Target, a Fido domain-containing protein from Bacillales: MKKLSKELAFVINQRMIADYSPGEMVGVKEMGLLESAIERPFQTMFGDPLYPNVFDKATALFESIAKNHVFFNGNKRTALGCVMYFLYINDQKCVLPADVAADLVVDFVTKKKSFADVVELLKKNSVYVGN

Starting nanobody, numbered sequentially along the chain: QWQLVESGGGLVQAGGSLRLSCTASGRISSDTVMGWYRQTAGNEREWVAYILFGDSTLYADSVKGRFTISRDNAKNTVYLQMNSLKPEDTAVYYCAAYNVDNFFIITPKNADSWGQGTPVTVSS

Predicted structure:
Amino acid sequence: MKKLSKELAFVINQRMIADYSPGEMVGVKEMGLLESAIERPFQTMFGDPLYPNVFDKATALFESIAKNHVFFNGNKRTALGCVMYFLYINDQKCVLPADVAADLVVDFVTKKKSFADVVELLKKNSVYVGN
Amino acid sequence: QWQLVESGGGLVQAGGSLRLSCTASGRISSDTVMGWYRQTAGNEREWVAYILFGDSTLYADSVKGRFTISRDNAKNTVYLQMNSLKPEDTAVYYCAAYNVDNFFIITPKNADSWGQGTPVTVSS
């Protein structure tokens, strides 16, 4: 299973700023937080994965970026973009309507949706696209 | 490119039901994303319902529990069953289809095809 690269995360942030908040500062504010966010999905405890499936891994990535101010700007949108690309490089195509995606981010940050709720939403709205 | 034709609109009293149909000129499958929008005079088109991968469905809060989207891939048709209709549901209803190969977030702007619209009027 493939990790999201720091370089792809930066490009996603750049695109989110360009598309949704042009003029805001692009880039990684806290590189240690970005590195930690990228690694978290692959953490183990006593040899067992903390995040066993691709949707658990994607949700862990989403949480770390959305909640921890990894980038100067656009952290919530960048977190969503990172989830979508992480799923895609791991053979899962996830699509969401814009209003559903916006609600997901807000509901998760305000604790109206749990980690498990996000996992289920991503799983339900994805299709396998691998060979 | 899809050609989409809506039908089933009309005049109905509040509390009534209508079933809208959207027939596509091309093949649709469980991998085809389709949706219904509605528009009132002077306003932007608003999202009503989507049918996504594996017939996963999503609804706007204003219609949840009253409307049901479904599809019949053998007939290349998507349906919107509208129950417990209210005057606020009065609008022109549009069907949209999406080729999602190049994006992850669905907006009206990135629809591949729109139908002509079917008017729905709900009288009190």

All structures and outcomes here come from computational predictions of the binding interface, not from measurements.

## Mutant 1

Problem: Say we engineer Asp101 to Pro and Phe104 to Tyr into the binder's CDR3. Gain, loss, or no real change in binding?

Solution: A predicted loss. In the parent (the best design so far), Asp101 makes a backbone hydrogen bond to target Lys93. Phe104 nestles against target Met84, Tyr85, Tyr88 and Lys93, and its backbone pairs with that of target Leu96. The mutant cannot be placed reliably on the target, and neither substitution can be singled out.

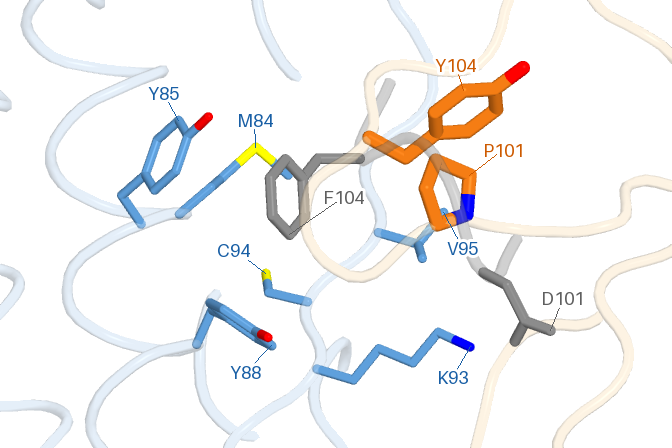
Binder Asp101 to Pro and Phe104 to Tyr (old side chains gray, new orange), with target Met84, Tyr85, Tyr88 and Lys93 in blue. Dashes in these pictures mark polar contacts in a single prediction; the discussion ignores those that don't recur across predictions.

## Mutant 2

Problem: Does Ile105 to Thr, in CDR3, improve binding to the target?

Solution: No, predicted binding is worse. Ile105 rests on target Ala98, whereas threonine yields no trustworthy complex. A smaller, more polar side chain may cover this nonpolar spot poorly.

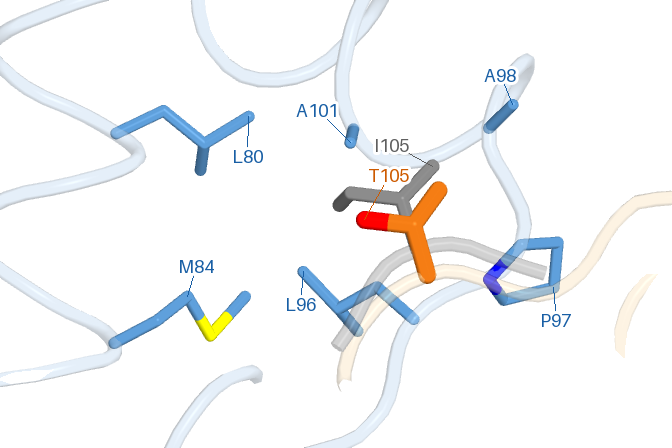
Binder Ile105 to Thr, with target Met84, Leu96 and Ala98.

## Mutant 3

Problem: Compare the binder carrying only Phe104 to Tyr with the parent: which binds more tightly?

Solution: The parent is predicted to. With tyrosine, the binding mode becomes uncertain. The added hydroxyl may lack room or a polar partner where the ring meets target Met84, Tyr85 and Tyr88.

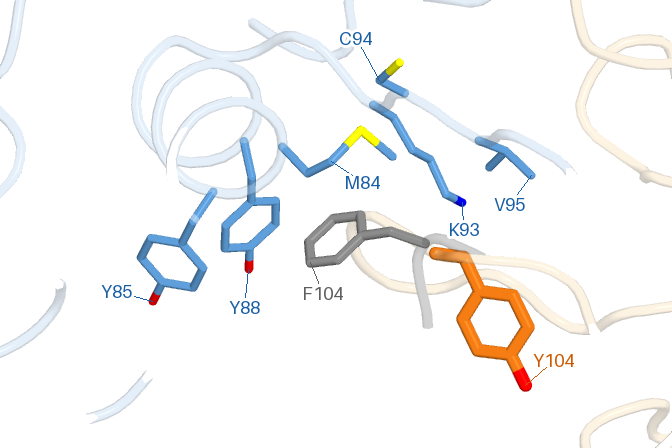
Binder Phe104 to Tyr, with target Met84, Tyr85 and Tyr88.

## Mutant 4

Problem: Is Val100 to Leu, in the binder's CDR3, likely to hurt the interaction?

Solution: Yes, it is expected to hurt. The valine touches target Val95 and hydrogen-bonds through its backbone to target Lys93. The mutant has no dependable placement, perhaps because the longer side chain displaces the loop.

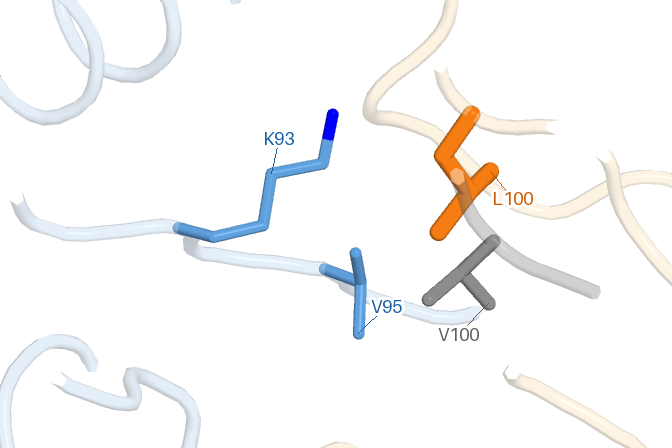
Binder Val100 to Leu, with target Lys93 and Val95.

## Mutant 5

Problem: Could Leu58 to Asn, in CDR2, cost the binder some of its grip?

Solution: No, the modelled grip tightens. Leucine lies against target Pro97 and Val100. Asparagine keeps both contacts and adds a hydrogen bond to target Asn125, so its small amide seems to suit this partly polar spot. This mutant becomes the parent.

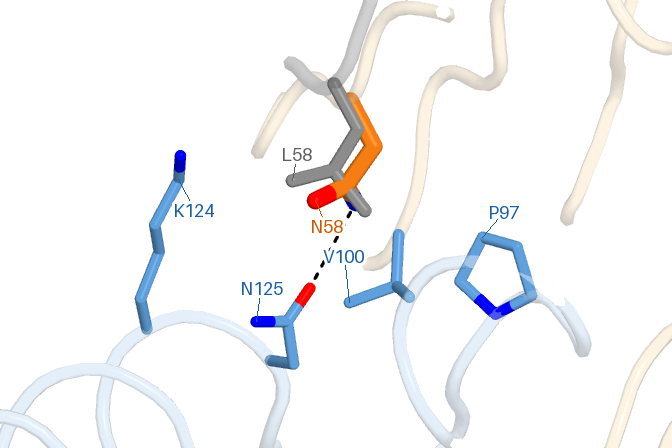
Binder Leu58 to Asn, with target Pro97, Val100 and Asn125.

## Mutant 6

Problem: Say we change binder Val100 to Asp. Gain, loss, or no real change?

Solution: A computed loss. Aspartate only grazes target Lys93, giving up the backbone hydrogen bond and the packing on target Val95. Binder Ser56 and Asn58 also lose packing on target Lys124 and Val100, respectively. A charged group probably sits poorly beside nonpolar Val95.

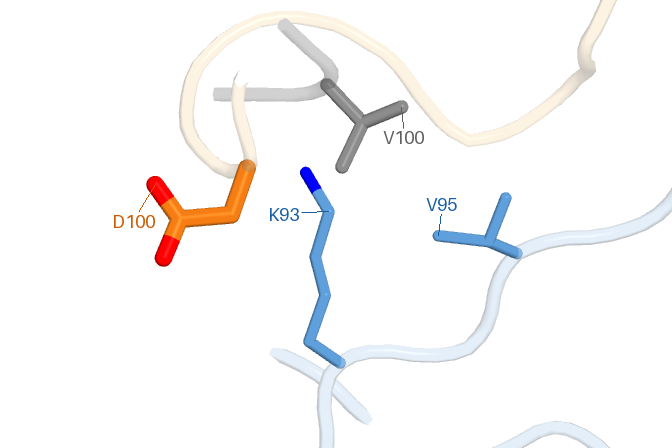
Binder Val100 to Asp, with target Lys93 and Val95.

## Mutant 7

Problem: Does Ile106 to Leu, in CDR3, improve binding?

Solution: No, the prediction is roughly neutral, and the parent stays. Both residues touch target Val95 and form backbone hydrogen bonds with target Leu96 and Ala98. Leucine also reaches target Pro97, while binder Asn58 loses contact with target Val100, changes that may offset each other.

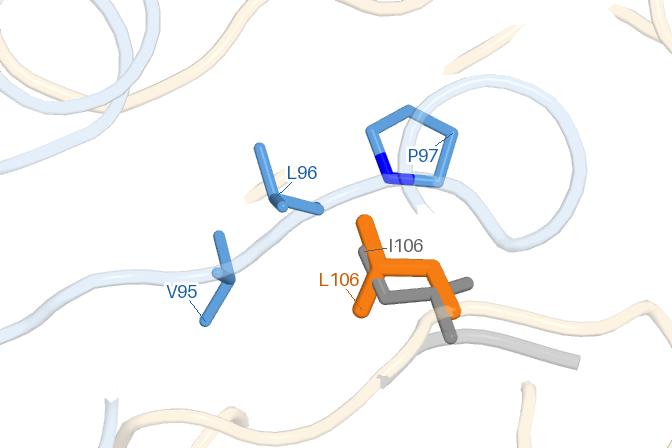
Binder Ile106 to Leu, with target Val95, Leu96 and Pro97.

## Mutant 8

Problem: Which binds more tightly, the binder with Ile105 to Val or the parent?

Solution: The parent, by prediction. Isoleucine contacts target Ala98, but valine gives no convincing complex. Since valine is also nonpolar, the setback suggests that side-chain reach matters here.

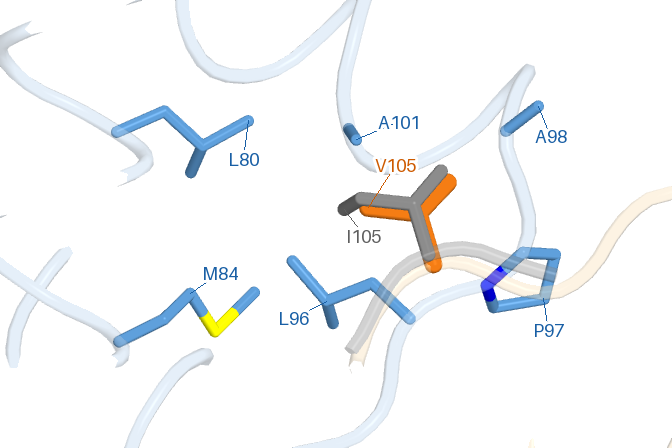
Binder Ile105 to Val, with target Met84, Leu96 and Ala98.

## Mutant 9

Problem: Is changing binder Ile106 to Val likely to hurt the interaction?

Solution: Yes, the predicted harm is large. Isoleucine lies on target Val95 and pairs with the target backbone, while the mutant's position is unresolved. Given that leucine is tolerated, valine may be too short to support this pairing.

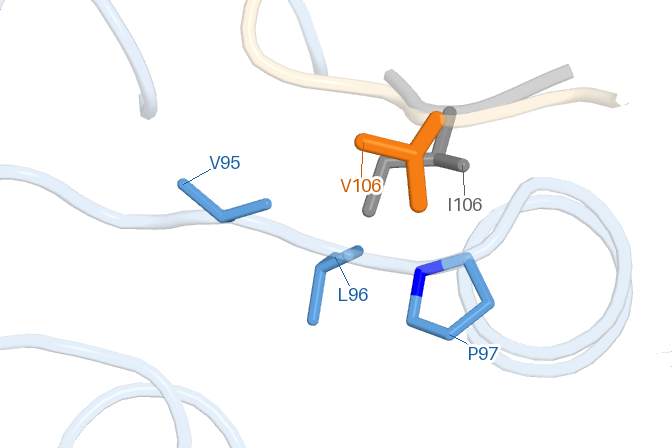
Binder Ile106 to Val, with target Val95, Leu96 and Pro97.

## Mutant 10

Problem: With Asn58 now in the binder, could Phe104 to Tyr cost it some grip?

Solution: Yes, the modelled grip loosens sharply. No reliable arrangement replaces phenylalanine's packing on target Met84, Tyr85, Tyr88 and Lys93. The hydroxyl appears to remain a poor fit.

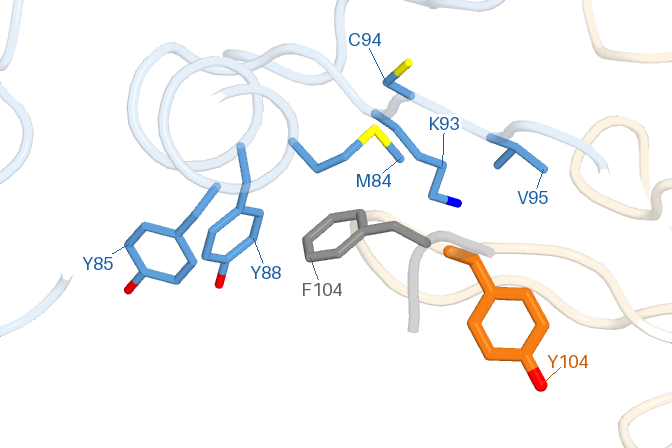
Binder Phe104 to Tyr, with target Met84, Tyr85, Tyr88 and Lys93.

## Mutant 11

Problem: Say we engineer Tyr50 to Leu into CDR2. Gain, loss, or no real change?

Solution: A predicted gain. Both side chains lean on target Pro97, so the contacts do not explain the improvement. Leu50 joins Asn58 in the parent.

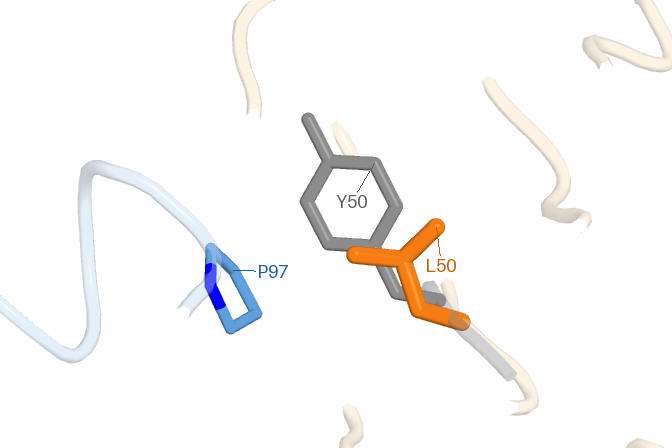
Binder Tyr50 to Leu, with target Pro97.

## Mutant 12

Problem: Does changing binder Asp101 to Glu improve binding?

Solution: No, computed binding is about the same, and the parent is kept. In this background either residue only brushes target Lys93, so lengthening the acidic side chain probably changes little.

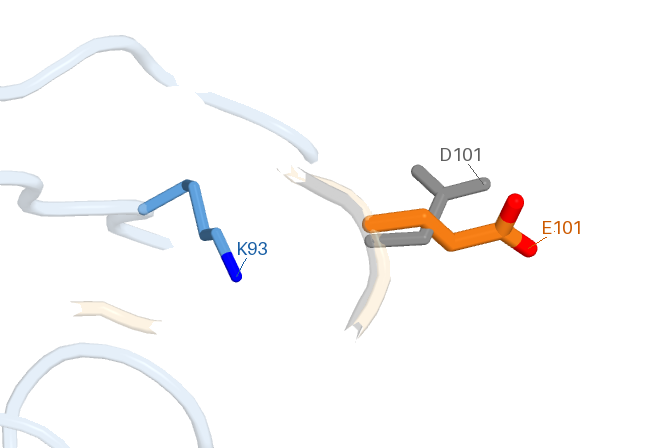
Binder Asp101 to Glu, with target Lys93.

## Mutant 13

Problem: Compare the parent with a mutant carrying Phe53 to Asn in CDR2 and Phe104 to Tyr in CDR3: which binds more tightly?

Solution: The parent, by a wide predicted margin. Its Phe53 covers target strand residues Lys93, Val95 and Val127, and Phe104 sits by target Met84, Tyr85 and Tyr88. The mutant cannot be positioned with confidence. Tyr104 is unfavorable alone in earlier parents, so the effect of Asn53 is unknown.

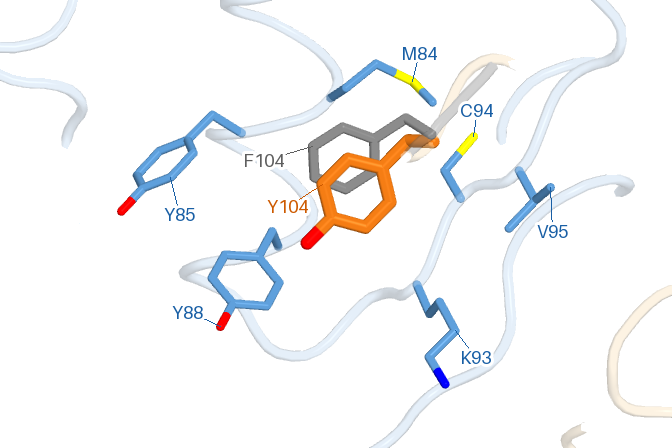
Binder Phe104 to Tyr, with target Met84, Tyr88 and Lys93.

## Mutant 14

Problem: Is changing binder Phe104 to Val likely to hurt the interaction?

Solution: Yes, it is expected to hurt badly. No credible bound structure emerges. Valine is probably too small to span target Met84, Tyr85, Tyr88 and Lys93 as the phenyl ring does.

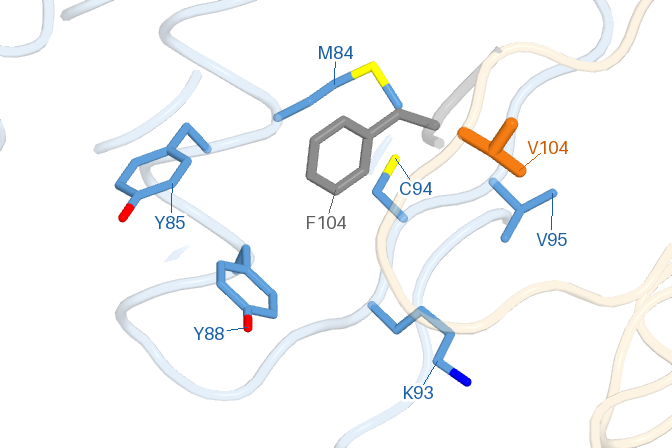
Binder Phe104 to Val, with target Met84, Tyr85, Tyr88 and Lys93.

## Mutant 15

Problem: Could Phe104 to Tyr together with Ile106 to Leu cost the binder some grip?

Solution: Yes, the predicted grip is far looser. Both parent residues pair with the backbone of target Leu96, but the mutant's contacts are uncertain. Earlier single substitutions point to Tyr104 as the likelier cause, since Leu106 alone is roughly neutral.

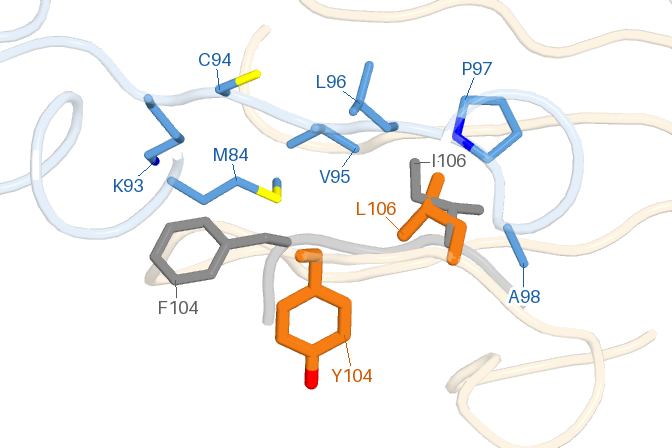
Binder Phe104 to Tyr and Ile106 to Leu, with target Met84, Val95, Leu96 and Pro97.

## Mutant 16

Problem: Say we change binder Asn58 to His. Gain, loss, or no real change?

Solution: A modelled loss. Histidine keeps the contact with target Pro97 and the hydrogen bond to target Asn125, and also touches target Val100. Binder Asp101 regains its backbone bond to target Lys93. However, binder Ser56 and Thr57 lose their hydrogen bonds to target Lys124, with Ser56 switching to Asn125. The bulkier ring may nudge CDR2 out of a better arrangement.

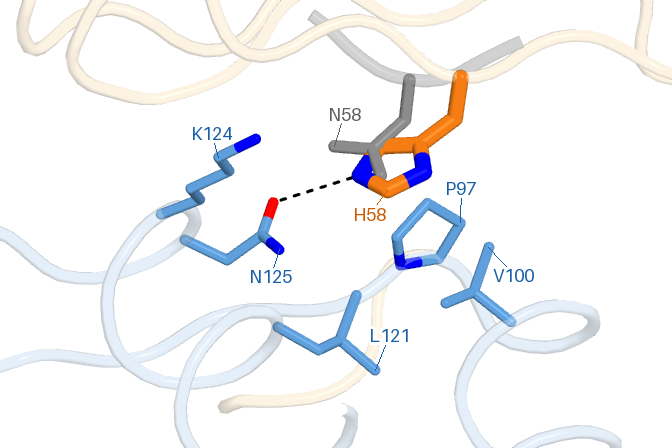
Binder Asn58 to His, with target Pro97, Val100, Lys124 and Asn125.

## Mutant 17

Problem: Does Ile105 to Thr improve binding now that the binder carries Leu50 and Asn58?

Solution: No, predicted binding is far worse. The parent's contact with target Ala98 again gives way to an uncertain complex, consistent with a need for isoleucine's nonpolar bulk.

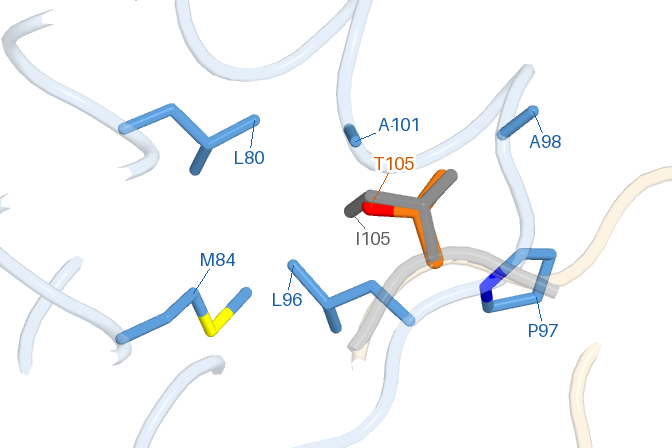
Binder Ile105 to Thr, with target Met84, Leu96 and Ala98.

## Mutant 18

Problem: Which binds more tightly, the parent or a mutant with Leu52 to His and Gly54 to Arg in CDR2?

Solution: The mutant, by a wide predicted margin. Leu52 touches target Val95 and Asn125, whereas histidine leaves Val95, stays against Asn125 and hydrogen-bonds to it. Gly54 has no consistent contact, but arginine hydrogen-bonds to the backbone of target Ser126. Binder Phe53 also gains contact with Asn125. The new side chains plausibly satisfy this polar patch, though neither can be credited alone. Both are kept.

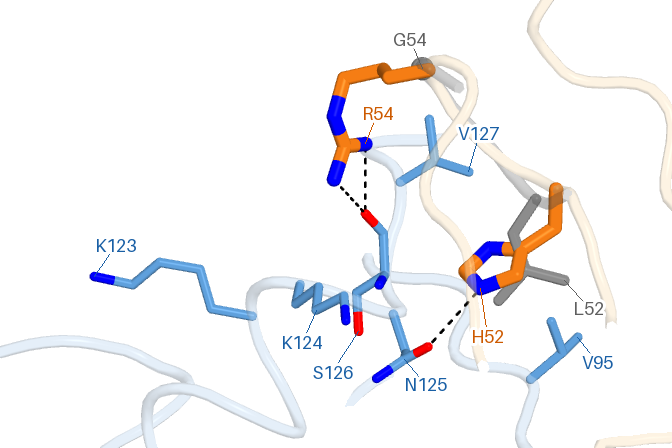
Binder Leu52 to His and Gly54 to Arg, with target Val95, Asn125 and Ser126.

## What the target wants

The best design combines Tyr50 to Leu, Leu52 to His, Gly54 to Arg and Leu58 to Asn. Its interface is modelled with confidence, and it is predicted to bind far better than the start.

Final nanobody: QWQLVESGGGLVQAGGSLRLSCTASGRISSDTVMGWYRQTAGNEREWVALIHFRDSTNYADSVKGRFTISRDNAKNTVYLQMNSLKPEDTAVYYCAAYNVDNFFIITPKNADSWGQGTPVTVSS

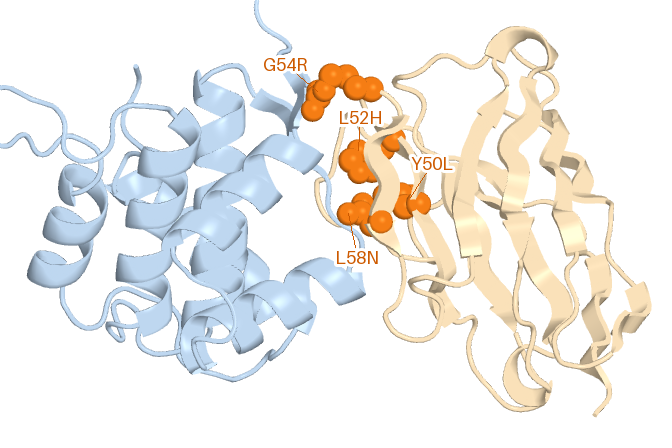
The final complex, with the target pale blue, the binder pale orange and the substituted side chains as orange spheres.

The predictions favor a CDR3 whose backbone hydrogen-bonds to target Lys93, Leu96 and Ala98, supported by closely fitting nonpolar side chains. In the binder, that means valine at 100, phenylalanine at 104, isoleucine at 105, and isoleucine or leucine at 106.

In CDR2, they favor Leu50 against target Pro97 and polar side chains facing target residues 124 to 126: a compact Asn58, and His52 paired with Arg54. The best design also keeps Phe53 across the target strands, Ser56 and Thr57 bonded to target Lys124, and framework Trp47 on target Pro97, Asp99 and Val100.

The predictions argue against a hydroxyl or a small side chain at binder position 104, shorter residues at 105 or 106, leucine or aspartate at 100, and histidine at 58.